Nanobody substitutions against a crAss001_48 related protein

The target is a crAss001_48 related protein from Acinetobacter, possibly a single domain of it: MEGYRLFAKPQPPKNHIERMQSEKHELDVKLTALKAFLAKLGTDEAPLLTDEQVNSLELQAKAMEDYSDILGYRIEYDSEYLNAIGG

The starting nanobody, numbered sequentially like the target, was: QVQLVESGGGLVQAGGSLRLSCAASGSVSGIYQAGWYRQAPGKQRELVAAIFFLGFTIYADSVKGRFTISRDNAKNTVYLQMNSLKPGDTAVYYCNLRPKNQEEPKWYWGQGTQVTVSS

Predicted structure:
Amino acid sequence: MEGYRLFAKPQPPKNHIERMQSEKHELDVKLTALKAFLAKLGTDEAPLLTDEQVNSLELQAKAMEDYSDILGYRIEYDSEYLNAIGG
Amino acid sequence: QVQLVESGGGLVQAGGSLRLSCAASGSVSGIYQAGWYRQAPGKQRELVAAIFFLGFTIYADSVKGRFTISRDNAKNTVYLQMNSLKPGDTAVYYCNLRPKNQEEPKWYWGQGTQVTVSS
Repeated sequence: MEGYRLFAKPQPPKNHIERMQSEKHELDVKLTALKAFLAKLGTDEAPLLTDEQVNSLELQAKAMEDYSDILGYRIEYDSEYLNAIGG
Repeated sequence: QVQLVESGGGLVQAGGSLRLSCAASGSVSGIYQAGWYRQAPGKQRELVAAIFFLGFTIYADSVKGRFTISRDNAKNTVYLQMNSLKPGDTAVYYCNLRPKNQEEPKWYWGQGTQVTVSS
């Protein structure tokens, strides 16, 4: 394999975009479930959590949301870049 | 003891805006979690929006992009800004909150404020 020929035009491979799309989808499913759990904390049906437990879940949800947003940006940019250089 | 005072409800034409407030008084040193819920006649109470201690927010799909939950920690007050109101938003709106630094976690509920959106 001639590795330098693979990079003659610096472009992300198409399967890389598909991997990011799959990763974002899986992350978003888990984030939706976490948000649903957090929403239940304001109801009588939820277990009582300590302040620290709730704080940790909030931090986790924020981290997951930020990661999802970054993946979305990268997918958009890389898709537009590929269209611009190769059609 | 914590008491919640809701205000800002009323009658508004479709497309209009209202801002609900929920002020907590008593033994309150901060808000860990707060939410707005609504209940229309003959329907179950549903979550509209929630805000957590570090500012993370959750919205019902039906209100995303139109409603904004916020808080003023200095006033121990939670707000719901409701824009582009629709007749389907007509309901009694309840706030609840969980104060910070409680020996036992406890939720407090307001008595509700009516929002009516006319065609």

All structures and effects described here were computed, and none was confirmed by experiment.

The first variant combined F52→Y, F53→L and F56→Y in the binder's CDR2 with R98→Y in CDR3, and was computed to be unfavorable. Neither it nor the starting design settled into a reliable position on the target, so no contacts could explain the difference. The starting design remained the current lead.

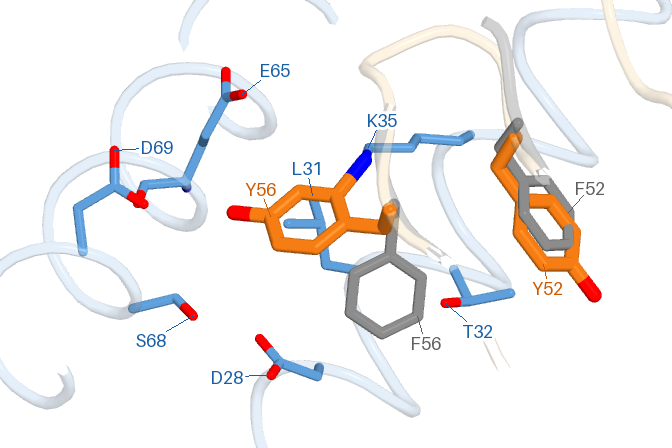
F56→Y and F52→Y near target K35, E65 and D69, with the old binder laid onto the new pose, old side chains in gray, new ones in orange and target residues in blue. These views use one predicted model apiece and draw its polar contacts as dashes; a bond that most other predictions lack is treated as absent in the text.

F56→Y together with R98→H was predicted to be neutral. Adding a hydroxyl to the CDR2 ring and replacing the CDR3 arginine with a smaller, mostly uncharged residue left the binding mode as uncertain as before. Neither substitution was kept.

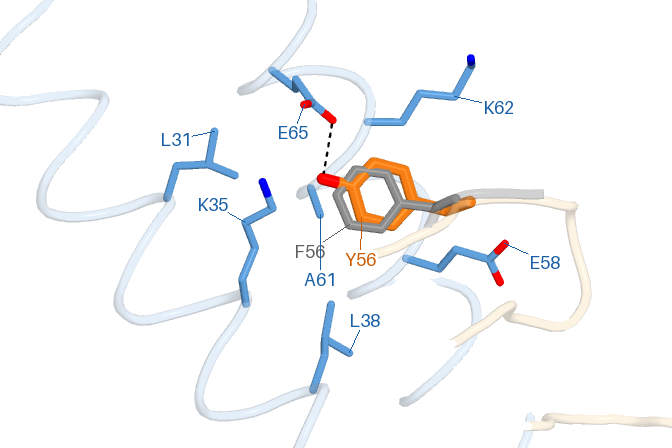
F56→Y with target K35, E58, K62 and E65.

With Y32→L in CDR1, computed binding went up sharply. The nanobody now took a well-defined position, with the leucine resting against target D51 and V54. A compact aliphatic side chain suits a valine neighbor, and may have fitted where the longer, polar tyrosine could not, although the uncertain earlier structure allowed no direct comparison. This variant became the current lead.

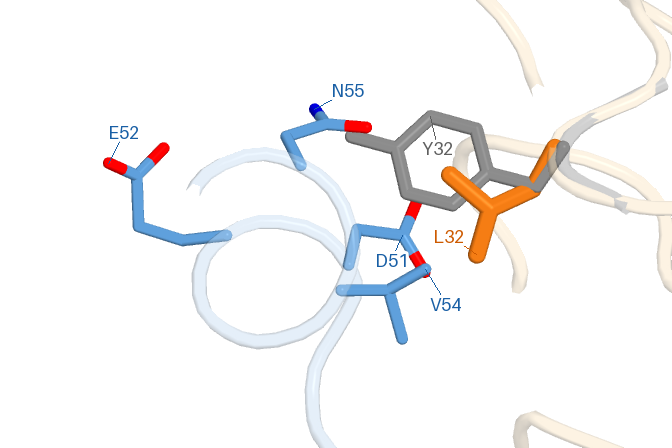
Y32→L with target D51, V54 and N55.

The CDR2 pair L54→H and I58→D was predicted to be highly damaging. In the current lead, binder L54 lay against target E58 and L59 and made a backbone hydrogen bond to E58, while binder I58 touched target K35 and L38. With both greasy side chains made polar, the model could no longer place the nanobody reliably.

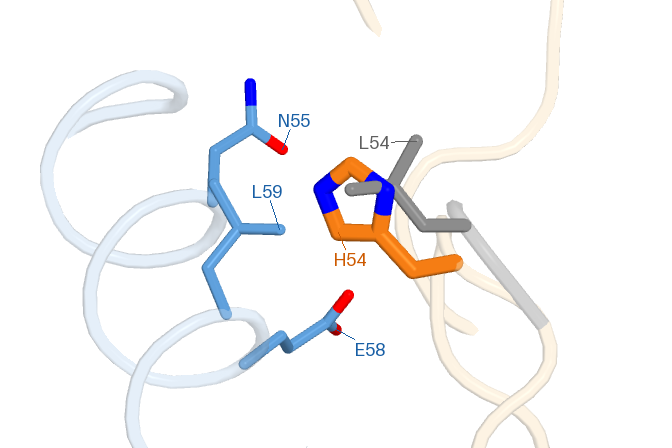
L54→H with target N55, E58 and L59.

When L54→M accompanied I58→D, predicted affinity was again far lower. The methionine reproduced the leucine's contacts, whereas the aspartate stayed near target K35 but lost L38. A new hydrogen bond from binder Q33 to the target's L38 backbone did not compensate. The aspartate, common to both variants and poorly suited to a leucine surface, was the likelier culprit, though it was never tested alone.

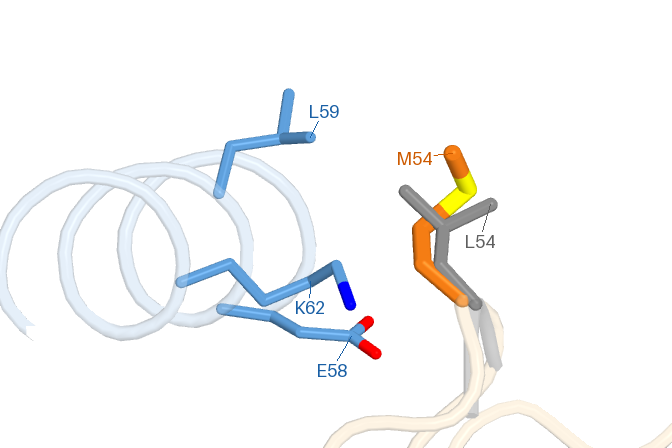
L54→M with target E58, L59 and K62.

Next came L54→F and F56→L, a combination predicted to be advantageous. The ring at binder position 54 retained the leucine's contacts and extended to target N55 and K62, and its backbone gained a hydrogen bond to K62. The smaller residue at 56 gave up target K35 and E65 but still covered E58, A61 and K62. Moving the aromatic bulk may have seated CDR2 better along this helix, whose long charged side chains also offer nonpolar stems to lean on. Both substitutions entered the current lead.

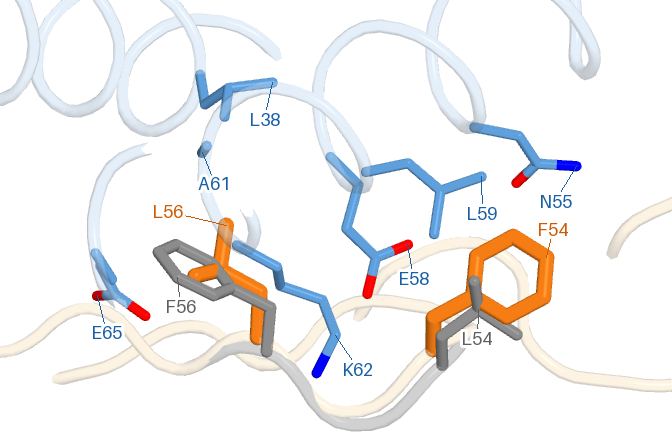
F56→L and L54→F with target N55, E58, L59, A61 and K62.

Computed binding went down with L32→G in CDR1 and G55→S in CDR2. Glycine, having no side chain, gave up the leucine's hold on target D51 and V54, while the serine preserved the backbone hydrogen bond to target E58. Other contacts shifted both ways, with binder Q33 moving onto target V54 and binder L56 leaving target A61. Removal of the leucine was a plausible cause, but the serine could have contributed.

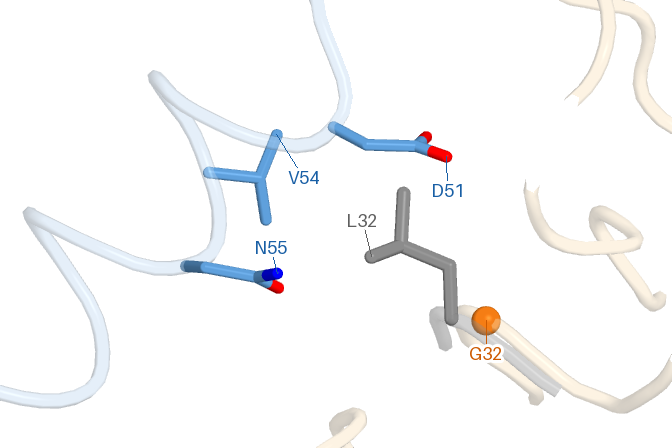
L32→G with target D51, V54 and N55.

A variant carrying F54→L and L56→T in CDR2, plus N96→Y and P105→S in CDR3, was computed to be strongly unfavorable. It had no dependable binding mode. The substitutions shrank both CDR2 side chains on the target helix, replaced an asparagine that hydrogen bonded to the backbone of target G42, and removed a proline that touched target L48. Their separate effects could not be distinguished.

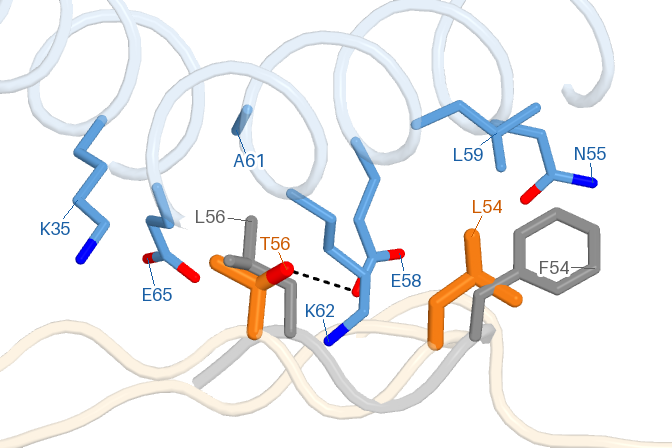
F54→L and L56→T with target E58, L59, A61 and K62.

On its own, L56→R was predicted to be severely deleterious. The arginine kept the leucine's contacts and added a salt bridge to target E65, but it also brought positive charge close to target K35. Meanwhile binder F54 lost both its packing and its hydrogen bond with target K62. Repulsion and the disturbed neighbor probably outweighed the salt bridge, a reminder that a new charge meets every charge around it.

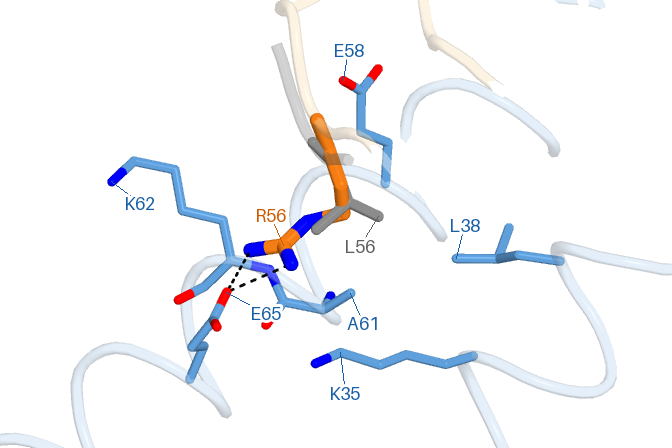
L56→R with target K35, K62 and E65.

Predicted affinity was lower for the combination of L32→T, F52→G, L56→I and I58→W. The threonine only grazed target D51, and the glycine abandoned the phenylalanine's packing on target L38 and V54, scarcely reaching E58. The isoleucine added target K35, while the tryptophan moved from K35 to A36 and A39. Binder F54 again lost its hydrogen bond to target K62. Despite a few gains elsewhere, stripping two hydrophobic side chains may have cost more than the rest returned.

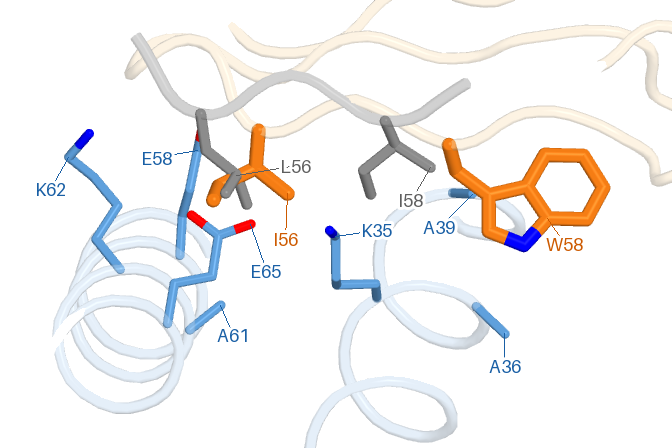
L56→I and I58→W with target K35, A36, A39 and A61.

F53→L with L56→F left computed binding essentially unchanged. Binder position 53 held target E58 through its backbone, which leucine did equally well. The ring at 56 regained target K35 and E65, but binder F54 let go of target K62, so gains and losses may have canceled. The current lead stayed as it was.

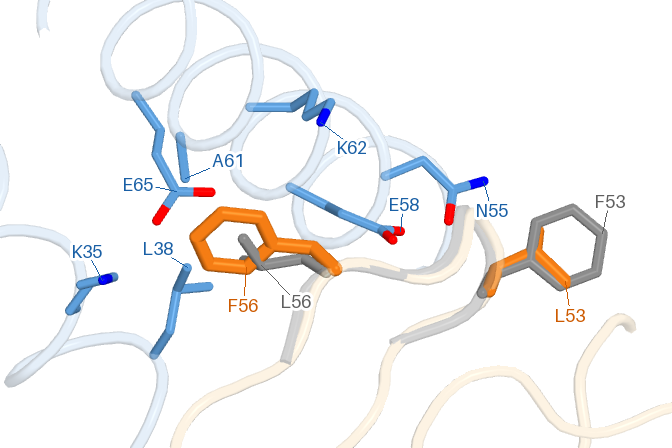
L56→F and F53→L with target K35, E58, K62 and E65.

Four substitutions across all three loops, Q33→Y, F52→M, R98→L and W107→V, were together predicted to be beneficial. Where the glutamine had only brushed the target, the tyrosine lay over A39, L41 and G42 and hydrogen bonded to the A39 backbone. Such small residues leave a helix backbone accessible to a flat ring with a hydroxyl. The methionine kept target L38 and E58 but not V54. The leucine traded the arginine's salt bridge with target D51 and hydrogen bond to the L49 backbone for packing on L41. The valine lost the tryptophan's hydrogen bond to that same L41 and most of its packing.

Elsewhere, binder T57 gained a backbone hydrogen bond to target K35 and binder I58 reached target A39, while a few contacts disappeared, including that of binder L32 with target V54. No single substitution could be credited from this comparison, and all four passed into the current lead.

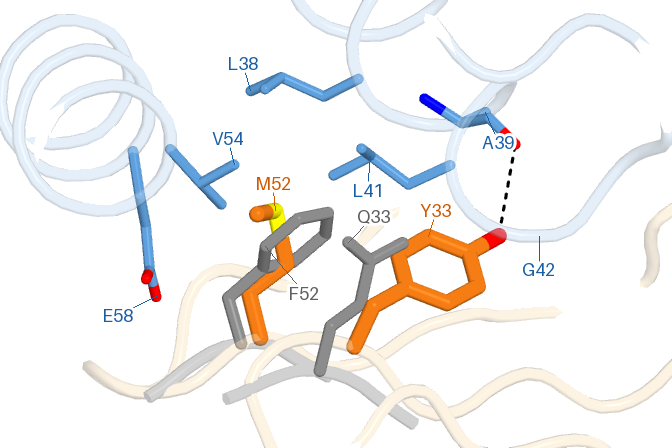
F52→M and Q33→Y with target L38, A39, L41 and G42.

Tested alone, F53→L was predicted to be tolerated, with no real gain. The backbone hydrogen bond to target E58 persisted, consistent with this position working through its main chain. The phenylalanine was retained.

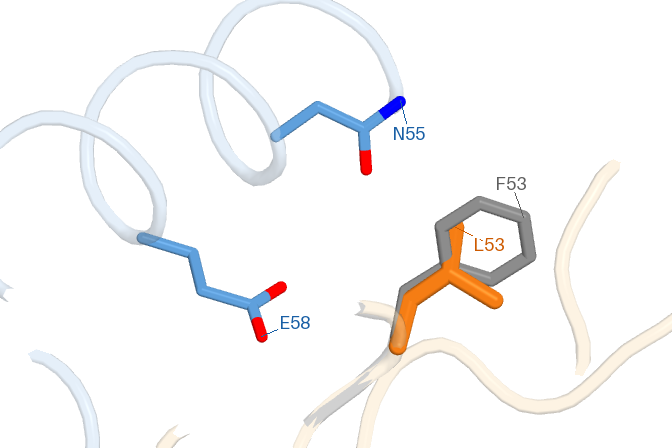
F53→L with target N55 and E58.

The single substitution L56→Y was computed to be unfavorable. The tyrosine added packing and a hydrogen bond with target E65, yet binder F54 lost target K62 and binder T57 lost its bond to target K35. Binder K64 also came near that like-charged K35. Arginine, phenylalanine and tyrosine at 56 had now each reached E65 while F54 lost K62, suggesting that longer side chains here displace the loop. The phenylalanine variant had broken even, so the polar tips of the other two may have carried an extra cost.

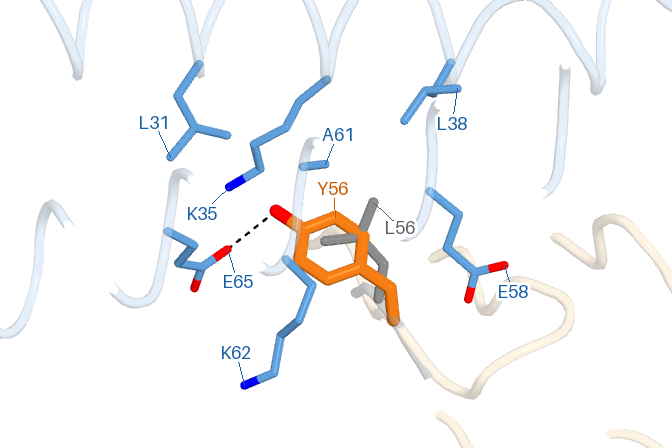
L56→Y with target K35, K62 and E65.

Computed binding fell when Y33→I was combined with the reversions M52→F, F54→L and L98→R. The isoleucine touched target L41, G42 and V54 but lost A39 and its hydrogen bond, and the leucine at 54 no longer reached target N55 or K62. Position 52 kept the same partners, and the bond from binder T57 to target K35 vanished. The arginine recovered its salt bridge to target D51, which was evidently not enough to offset the other changes.

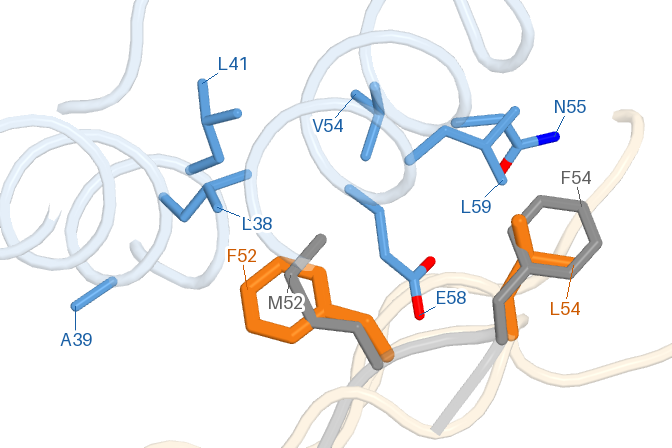
F54→L and M52→F with target L38, N55, E58 and L59.

M52→F, F53→L and L56→F, joined by K100→A in CDR3, gave much lower predicted affinity. No reliable placement remained. The earlier contacts did not explain this well, since the lysine had hardly touched target D51 and the three CDR2 residues had all appeared together in a well-placed variant. Their effect may depend on the surrounding sequence.

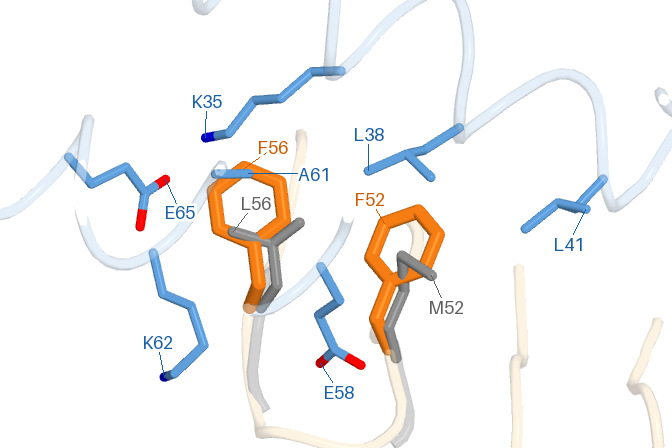
L56→F and M52→F near target L38, E58 and K62, with the variant laid onto the earlier design's pose.

The set F54→V, G55→L, T57→V and N96→F was predicted to be very damaging, and it too left the complex undefined. In the current lead, the three CDR2 positions made backbone hydrogen bonds to target K35, E58 and K62, and the asparagine bonded to target G42. Replacing a glycine can restrict a loop's shape, valine covers less surface than phenylalanine, and a phenyl ring cannot replace an amide's hydrogen bond. Any of these could have mattered.

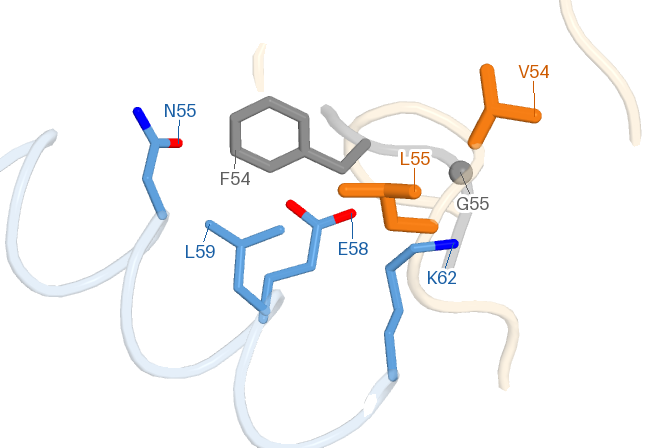
F54→V and G55→L near target N55, E58, L59 and K62, with the variant laid onto the earlier design's pose.

Y33→V, made alone, was predicted to be deleterious. The valine touched only target L41, giving up A39, G42 and the hydrogen bond. New packing of binder Y37 on target T43 and binder I58 on target L38 did not make up for it. This isolated the tyrosine's advantage over valine, probably a matter of both reach and hydrogen bonding.

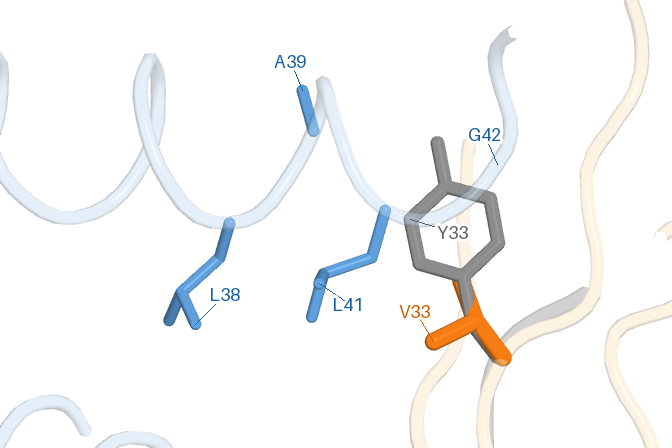
Y33→V with target L38, A39, L41 and G42.

The best design overall carried Y32→L, Q33→Y, F52→M, L54→F, F56→L, R98→L and W107→V. It had a confidently modelled interface and far higher predicted affinity than the start, and its sequence was: QVQLVESGGGLVQAGGSLRLSCAASGSVSGILYAGWYRQAPGKQRELVAAIMFFGLTIYADSVKGRFTISRDNAKNTVYLQMNSLKPGDTAVYYCNLLPKNQEEPKVYWGQGTQVTVSS

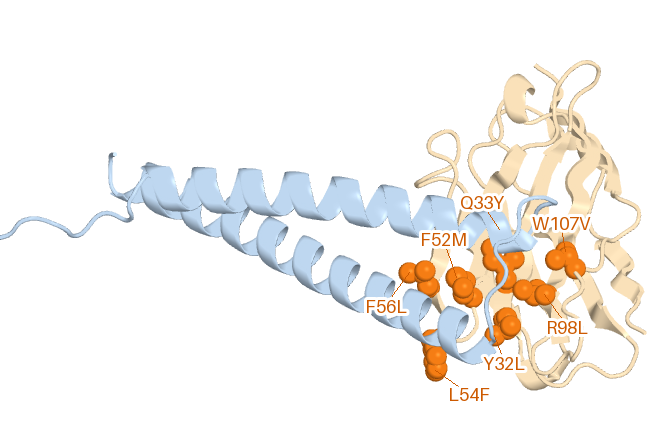
The whole final complex, with the target in pale blue, the binder in pale orange and side chains that differ from the start as orange spheres.

For this target, the predictions favor a binder whose CDR2 backbone, at positions 53 to 56, hydrogen bonds to target E58, with further backbone bonds from binder 54 to target K62 and binder 57 to target K35. Around that core, they favor phenylalanine at 54 over target N55, L59 and K62, a compact leucine at 56 against target A61, and hydrophobic residues at 52 and 58 facing target L38 and A39, respectively. Position 53 accepts phenylalanine or leucine. In CDR1 they favor leucine at 32 beside target D51 and tyrosine at 33 over target A39, L41 and G42. CDR3 adds leucine at 98 on target L41 and hydrogen bonds from binder N96 and N101 to target G42 and D51, though these roles were never isolated.

The predictions argue against arginine or tyrosine at 56 and a small aliphatic residue at 33. Less certainly, because other substitutions came along, they disfavor aspartate at 58, shrinking 32 or 54, glycine at 52 and replacing the glycine at 55. Reaching for a polar contact with target E65 did not repay the loss of close CDR2 contact with the helix.